# Mutations in a minibinder against a nematode NTF2-related export protein

The target was an NTF2-related export protein from Nematoda, possibly a single domain of it: MSFNPNFEEIGNAFVQHYYSKFDVPDVTVRSSGLSDLYDPQNSYMTFEGVQVKGRDAILQKFASLTFKVIQRAITKTDCQPLPDGSILVAVIGQLKTDDDPVQSYNQFFILRPSAGAFFISNEIFRLVLHDH

The starting design was an 85-residue minibinder: SLSDEEIIEKMMAAFEKKKAAAKTVAGLKELLAATERALRETQEMIAAGNTALLDRIEFYLYMFILMIQKKIREKEAEERGGGPQ

This is the structural model for those sequences.
Amino acid sequence: MSFNPNFEEIGNAFVQHYYSKFDVPDVTVRSSGLSDLYDPQNSYMTFEGVQVKGRDAILQKFASLTFKVIQRAITKTDCQPLPDGSILVAVIGQLKTDDDPVQSYNQFFILRPSAGAFFISNEIFRLVLHDH
Amino acid sequence: SLSDEEIIEKMMAAFEKKKAAAKTVAGLKELLAATERALRETQEMIAAGNTALLDRIEFYLYMFILMIQKKIREKEAEERGGGPQ
């Protein structure tokens, strides 16, 4: 079976799970909660244009984020099945870190099946900013 | 002893059996409440000492909740509509 018939439920559950692990104040708790979602070698992230490959580098990137409090509102999550059984997940939302202004963001994931679970093979995070 | 993969497979099979056996909206709502309780208990265990297995269980419990909610909406539409879909 090439397309996963449960792609929508899996993608939406993943988003709930992912942010429950990311939106925590303690960097050590964040890293431990996200670690198993990434592959040691085969996860690739673009974060605000910066290319990061592999679990350890990705977790180090997240550890460099200095916020203590994050508040998130998801506007829309879209999911698509891919031919290899992977799932594309696209998130549009808003976030507020600490006392900073609310910012809109886009975030994308490809969830790849492996050993009875899913891991993030690809991820893109981008703040939606307008030039002035 | 069972591997993490075998534990997850058994959890999936048990969930599918319970969902299939829930013939009514009331039965599905009972399953939903039980699944939500399991999620809360898992989150408490994670806070006390997280493991890779607990993270995977939490992910699947989120998925189960969404699947039950979808089935409830489908059953409620069938009971209300009564005509061809």

The site was mostly helical. The target offered nonpolar surface at I10, A13 and F14, alongside the polar or charged E9, N12, Q16, H17 and K21. Its S32, G33 and D36 formed another helical patch, and A115 to F118 ran from a loop into a strand. The binder faced this site mainly with helix 3.

All structures and binding outcomes described here were computed, and none was measured. Each variant was made from the best design so far and compared with it.

## A52T and Y62L

Both mutations lay in binder helix 3, where A52 grazed target D36 and Y62 rested against target A13, Q16 and H17. The variant's predicted binding was judged far better than that of the starting design.

T52 packed against target D36 and hydrogen-bonded to it, while L62 kept contact with target H17. A hydroxyl suits a carboxylate partner, and leucine may have fitted more easily than the bulky tyrosine, but their contributions could not be separated. Both were carried forward.

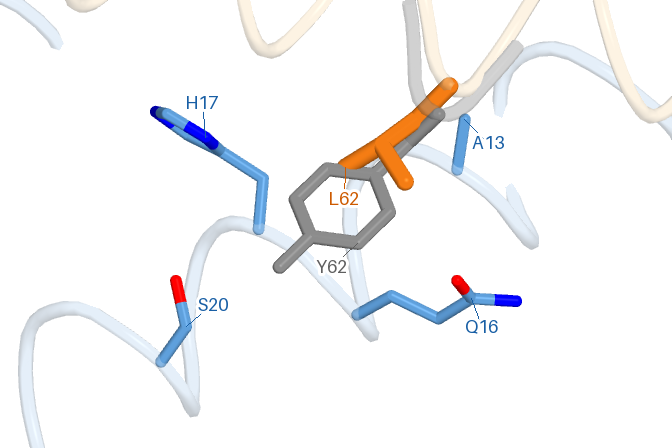
Y62L is shown with the old side chain in gray, the new one in orange, and target A13, Q16, H17 and S20 in blue. These views use one predicted model apiece and draw its polar contacts as dashes; a bond that most other predictions lack is treated as absent in the text.

## F59S and M63Y

In helix 3, F59 lay against target A13, F14 and H17, and M63 against target I10. The predicted effect of replacing both was a large reduction in binding.

The binder could no longer be placed reliably on the target. Serine probably removed an important nonpolar surface, and tyrosine may have crowded target I10, though either could have caused the loss. Neither was kept.

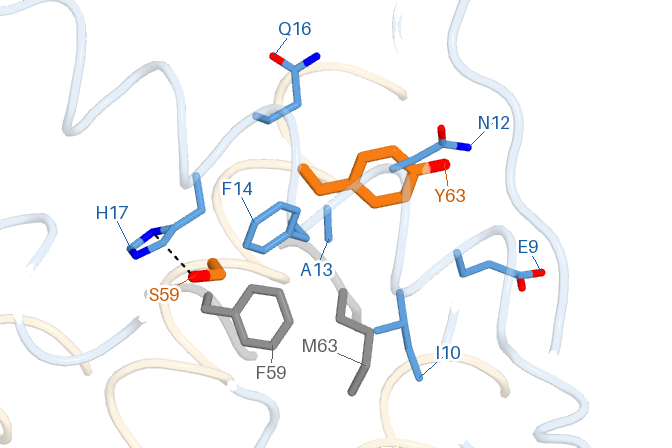
F59S and M63Y are shown with target residues including I10, A13, F14 and H17.

## E5D and L62A

These mutations shortened E5 in helix 1, which touched target A115, and L62, which touched target H17. With them, the binder was predicted to hold the target far less firmly.

D5 only brushed target A115, and A62 hardly reached target A13. Binder Y60 and K70 gained hydrogen bonds to the target backbone, while L66 lost target N12. Thinner packing at either shortened side chain was a plausible cause, and the pair was dropped.

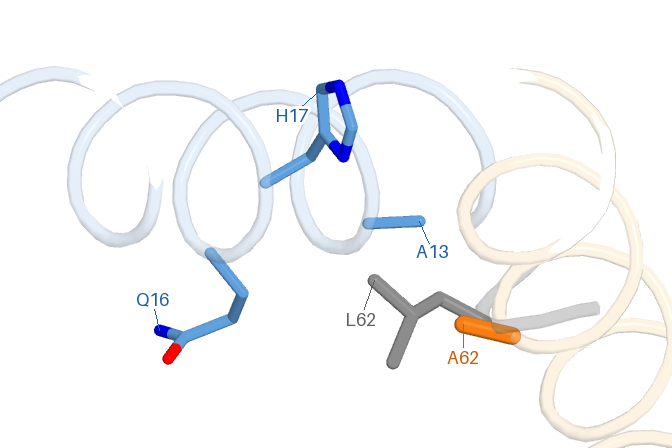
L62A is shown with target A13, Q16 and H17.

## M63V

Binder M63, which contacted target I10, was changed on its own to valine. Introducing M63V gave much tighter predicted binding.

V63 nestled against both I10 and A13 of the target. A compact, branched side chain probably matched this nonpolar patch better than long, flexible methionine, with less freedom to lose on binding. M63V was carried forward.

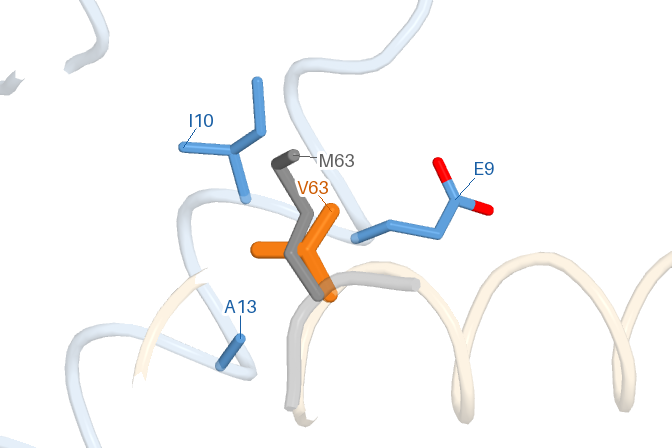
M63V is shown with target E9, I10 and A13.

## L62V

Binder L62, by now touching target A13 and H17, became valine. Computed binding was judged about equivalent to that of the best design so far.

V62 met target A13 and Q16. Binder D55 gained contact with target H17, while F59 lost it and E58 lost its salt bridge to target K21. Either medium-sized aliphatic residue apparently served here, and leucine stayed.

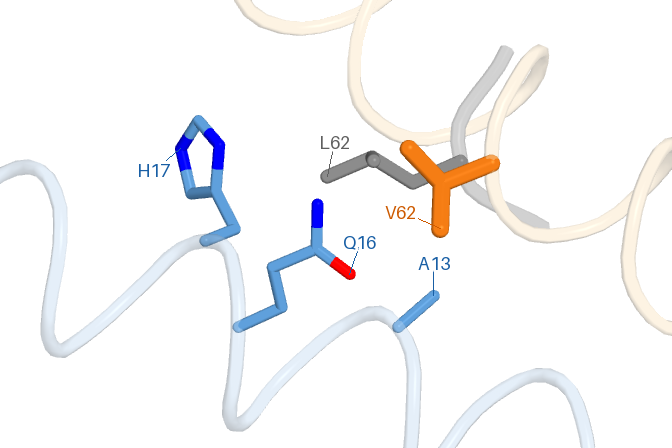
L62V is shown with target A13, Q16 and H17.

## Y60T

Threonine replaced Y60 in helix 3, which hydrogen-bonded to the backbone of target G116. The modelled effect on binding was roughly neutral.

T60 made no lasting target contact. Binder R56 gained a salt bridge to target D36, while T52 lost its hydrogen bond there. The tyrosine's bond may have been worth little, or the new bridge may have offset its loss. Y60 was retained.

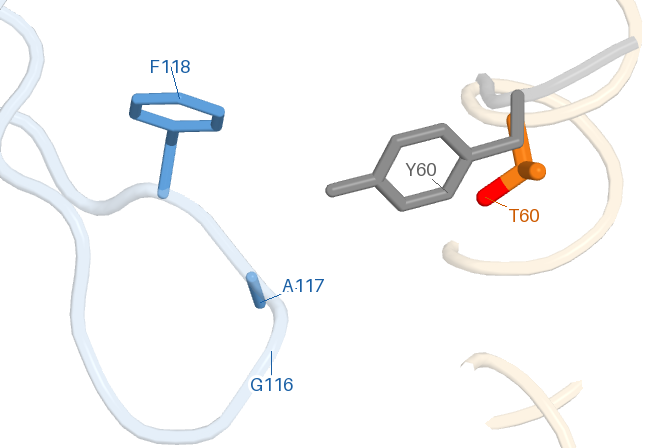
Y60T is shown with target G116, A117 and F118.

## D55A and L66D

In helix 3, D55 formed a salt bridge with target K21, and L66 covered target E9, N12 and A13. With both replaced, the binder was expected to grip the target much less firmly.

It adopted a different pose, with A55 against target Q16 and D66 touching target I10 and hydrogen-bonding to target N4 and N6. Aspartate probably suited the leucine's old place poorly, beside a nonpolar patch and an acid, although the lost salt bridge could also have mattered. Both mutations were discarded.

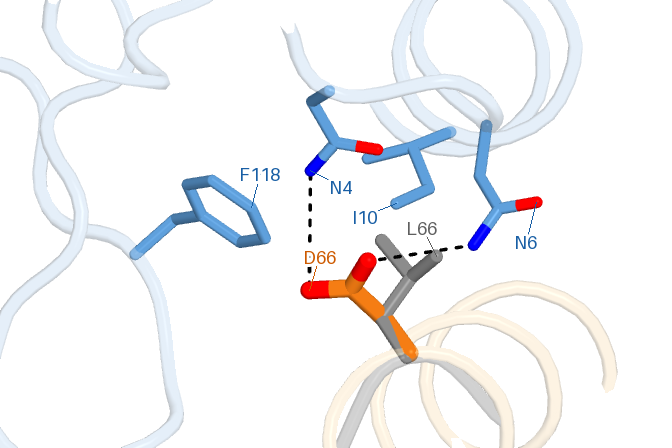
L66D is shown with target N4, N6, I10 and F118, with the old binder laid onto the new pose.

## I46D and T52M

I46 in helix 2 lay just within reach of target K21, and T52 packed against and hydrogen-bonded to target D36. Introducing I46D and T52M loosened predicted binding.

D46 formed a salt bridge with target K21, while M52 touched target D36 without a hydrogen bond. Losing the hydroxyl may have hurt, as may placing aspartate, a poor helix former, in helix 2. Neither mutation was kept.

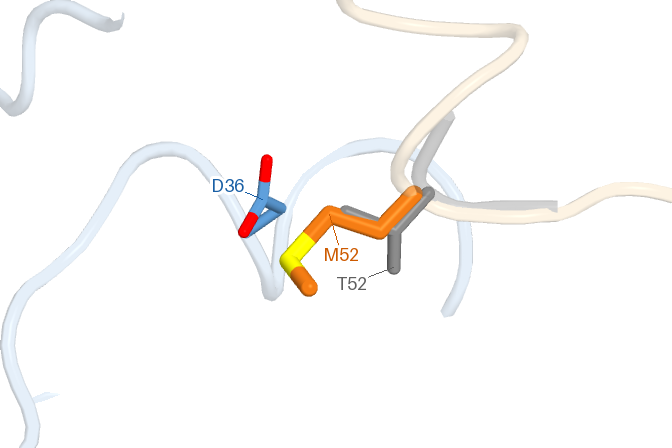
T52M is shown with target D36.

## E5V and D55N

This variant removed two binder acids: E5, which rested on target A115, and D55, which paired with target K21. Its predicted binding was judged better.

V5 still touched target A115. N55 hydrogen-bonded to target K21, D36 and the backbone of G33, and binder E58 gained contact with target H17. An amide can both donate and accept hydrogen bonds, and it probably relieved the repulsion between binder D55 and target D36 suggested by the starting structure. Valine may also have suited its nonpolar neighbour. Both were carried forward, with their shares of the gain unknown.

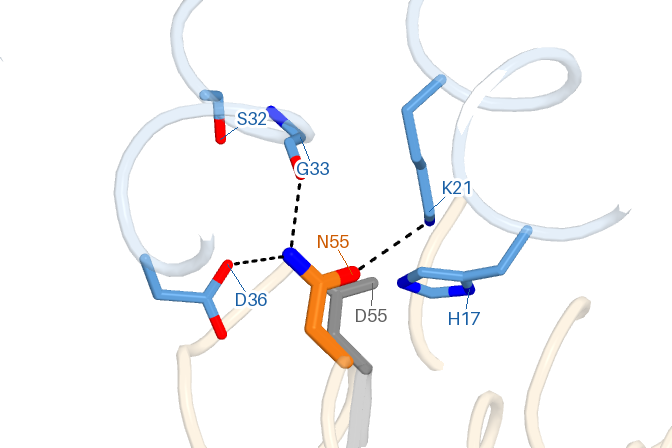
D55N is shown with target H17, K21, S32, G33 and D36.

## E58A and F59S

In helix 3, E58 touched target H17 and formed a salt bridge with target K21, while F59 lay on target A13, F14 and H17. The computed effect of replacing both was a steep reduction in binding.

No dependable bound arrangement emerged. This echoed the earlier variant containing F59S and cast suspicion on the missing ring, although the cost of E58A remained unknown. The pair was dropped.

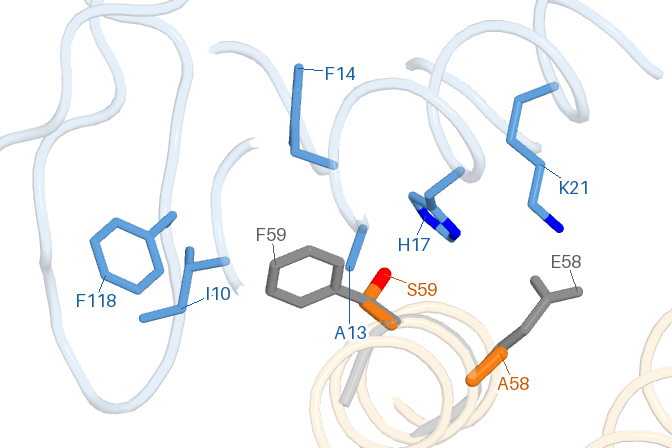
F59S and E58A are shown near target A13, F14, H17 and K21, with the variant laid onto the earlier design's pose.

## R56P

Proline replaced R56, a helix 3 residue that leaned on target A117. The binder was then predicted to hold the target far less firmly.

P56 touched target D36 instead. Binder T52 lost its packing there, and N55 traded its bonds to target G33 and D36 for one to the backbone of target S32. Proline lacks a backbone amide hydrogen and probably distorted this part of the helix. R56 stayed.

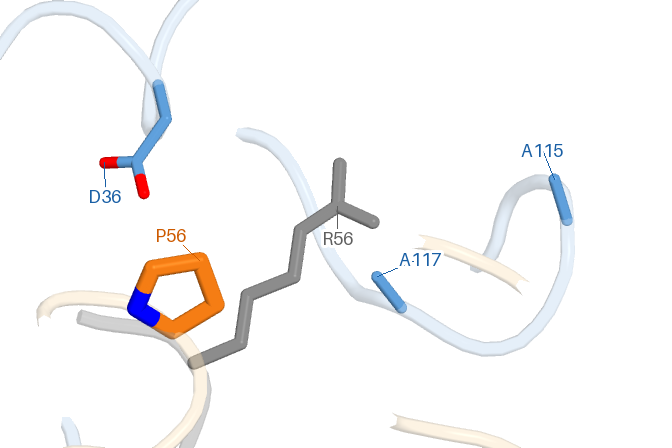
R56P is shown with target D36, A115 and A117.

## N50W and R56F

N50, in a binder loop, skimmed target K21, S32 and G33, while R56 contacted target A117. Introducing aromatic residues at both positions gave looser modelled binding.

W50 found no stable partner, and F56 lay against target D36 and A117. Binder N55 lost its hydrogen bonds to target K21, G33 and D36. A nonpolar ring may have been a poorer neighbour than arginine for target D36, but the tryptophan could also have contributed. Neither was kept.

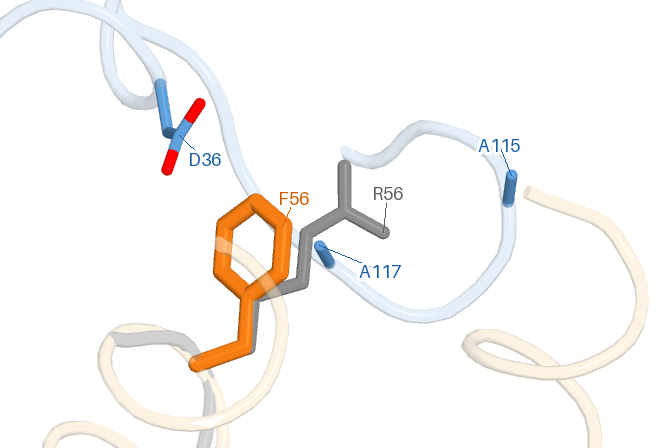
R56F is shown with target D36, A115 and A117.

## N50S

The same loop residue, in slight contact with target K21, S32 and G33, became serine. Predicted binding was judged about the same.

S50 had no persistent target contact, and binder N55 lost its bonds to target G33 and D36. This suggested that neither those bonds nor the loop's glancing contacts were essential. N50 remained.

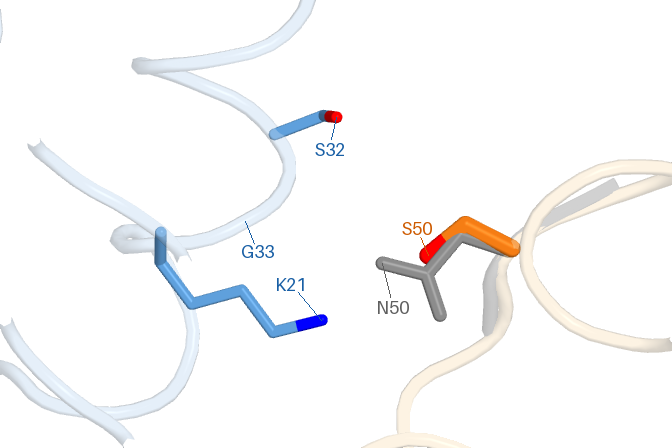
N50S is shown with target K21, S32 and G33.

## F59V

Binder F59, which spanned target A13, F14 and H17, was changed alone to valine. The predicted effect was a large reduction in binding.

V59 reached only target H17. Binder L62 picked up target A13, while N55 lost its bonds to target K21 and G33. Nonpolar character alone was apparently insufficient, and the position probably needed the ring's reach and breadth. F59 was retained.

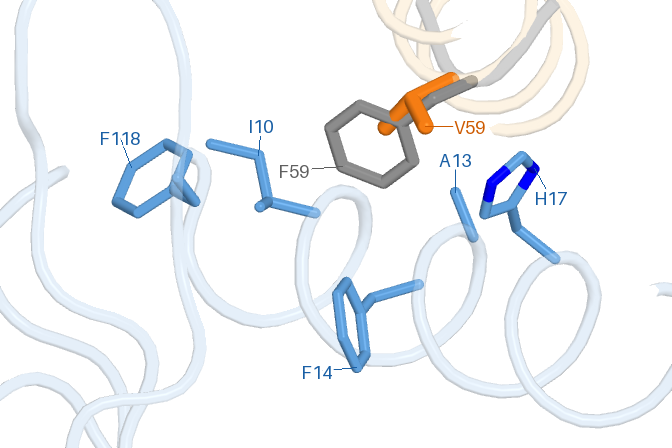
F59V is shown with target I10, A13, F14, H17 and F118.

## R56Y and K70R

In helix 3, R56 rested on target A117 and K70 formed a salt bridge with target E9. With R56Y and K70R, the binder was expected to hold the target less firmly.

Both new residues preserved those interactions, and binder N55 lost its bond to target G33. The contacts did not explain the decline, since N50S had shed that bond without evident cost. The pair was dropped.

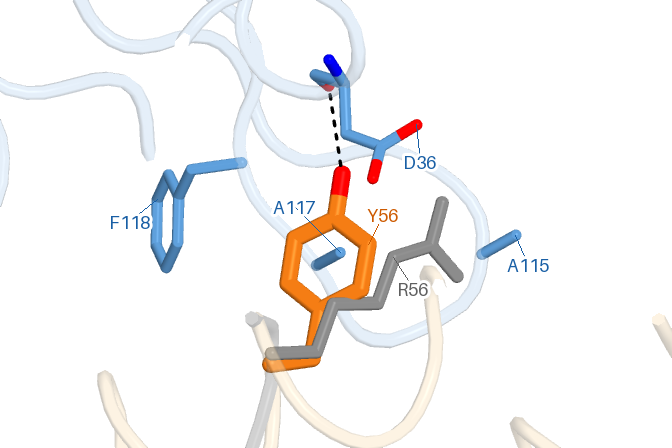
R56Y is shown with target D36, A115, A117 and F118.

## L66F

Phenylalanine replaced binder L66, which covered target E9, N12 and A13. Introducing it left predicted binding about steady.

F66 touched the same residues, and binder L62 gained contact with target A13. The site seemed to have room for a ring without rewarding it, so leucine stayed.

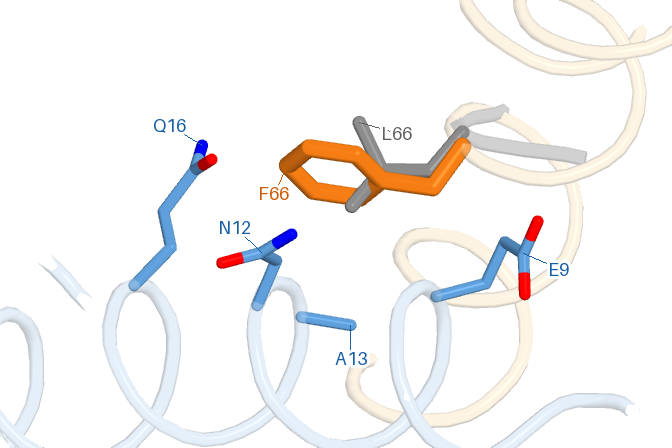
L66F is shown with target E9, N12, A13 and Q16.

## The final design and the target's preferences

The best design overall carried E5V, A52T, D55N, Y62L and M63V. Its predicted binding was far better than the starting design's, and its interface was modelled with confidence.

Its sequence was: SLSDVEIIEKMMAAFEKKKAAAKTVAGLKELLAATERALRETQEMIAAGNTTLLNRIEFYLLVFILMIQKKIREKEAEERGGGPQ

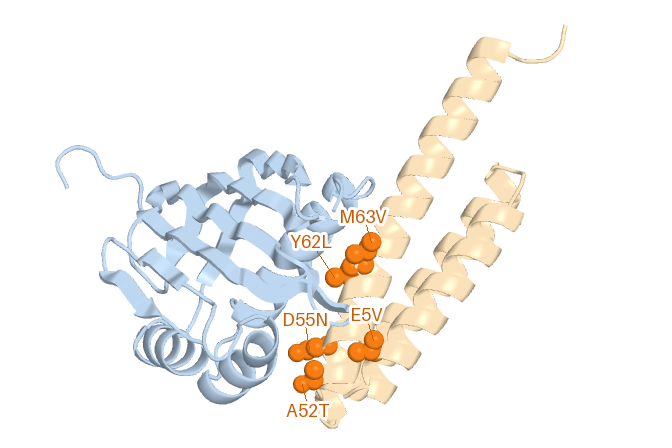
The final complex is shown with the target in pale blue, the binder in pale orange, and side chains that differ from the start as orange spheres.

The predictions favored a nonpolar face on binder helix 3 against target I10, A13, F14 and H17. The clearest preferences were phenylalanine at binder position 59 and compact valine at 63. Leucine or valine served at 62, and leucine or phenylalanine at 66.

Around that face, they favored neutral hydrogen-bonding residues at binder positions 52 and 55, near target D36, and valine at 5, although each arrived with another mutation. Binder E58 and K70 complemented target K21 and E9 but were never changed alone. Positions 50 and 60 tolerated small polar replacements.

The predictions argued most directly against shrinking binder F59 or placing proline at 56. On the less certain evidence of paired mutations, they also disfavored alanine at 62, aspartate at 66 and aromatic residues at 56.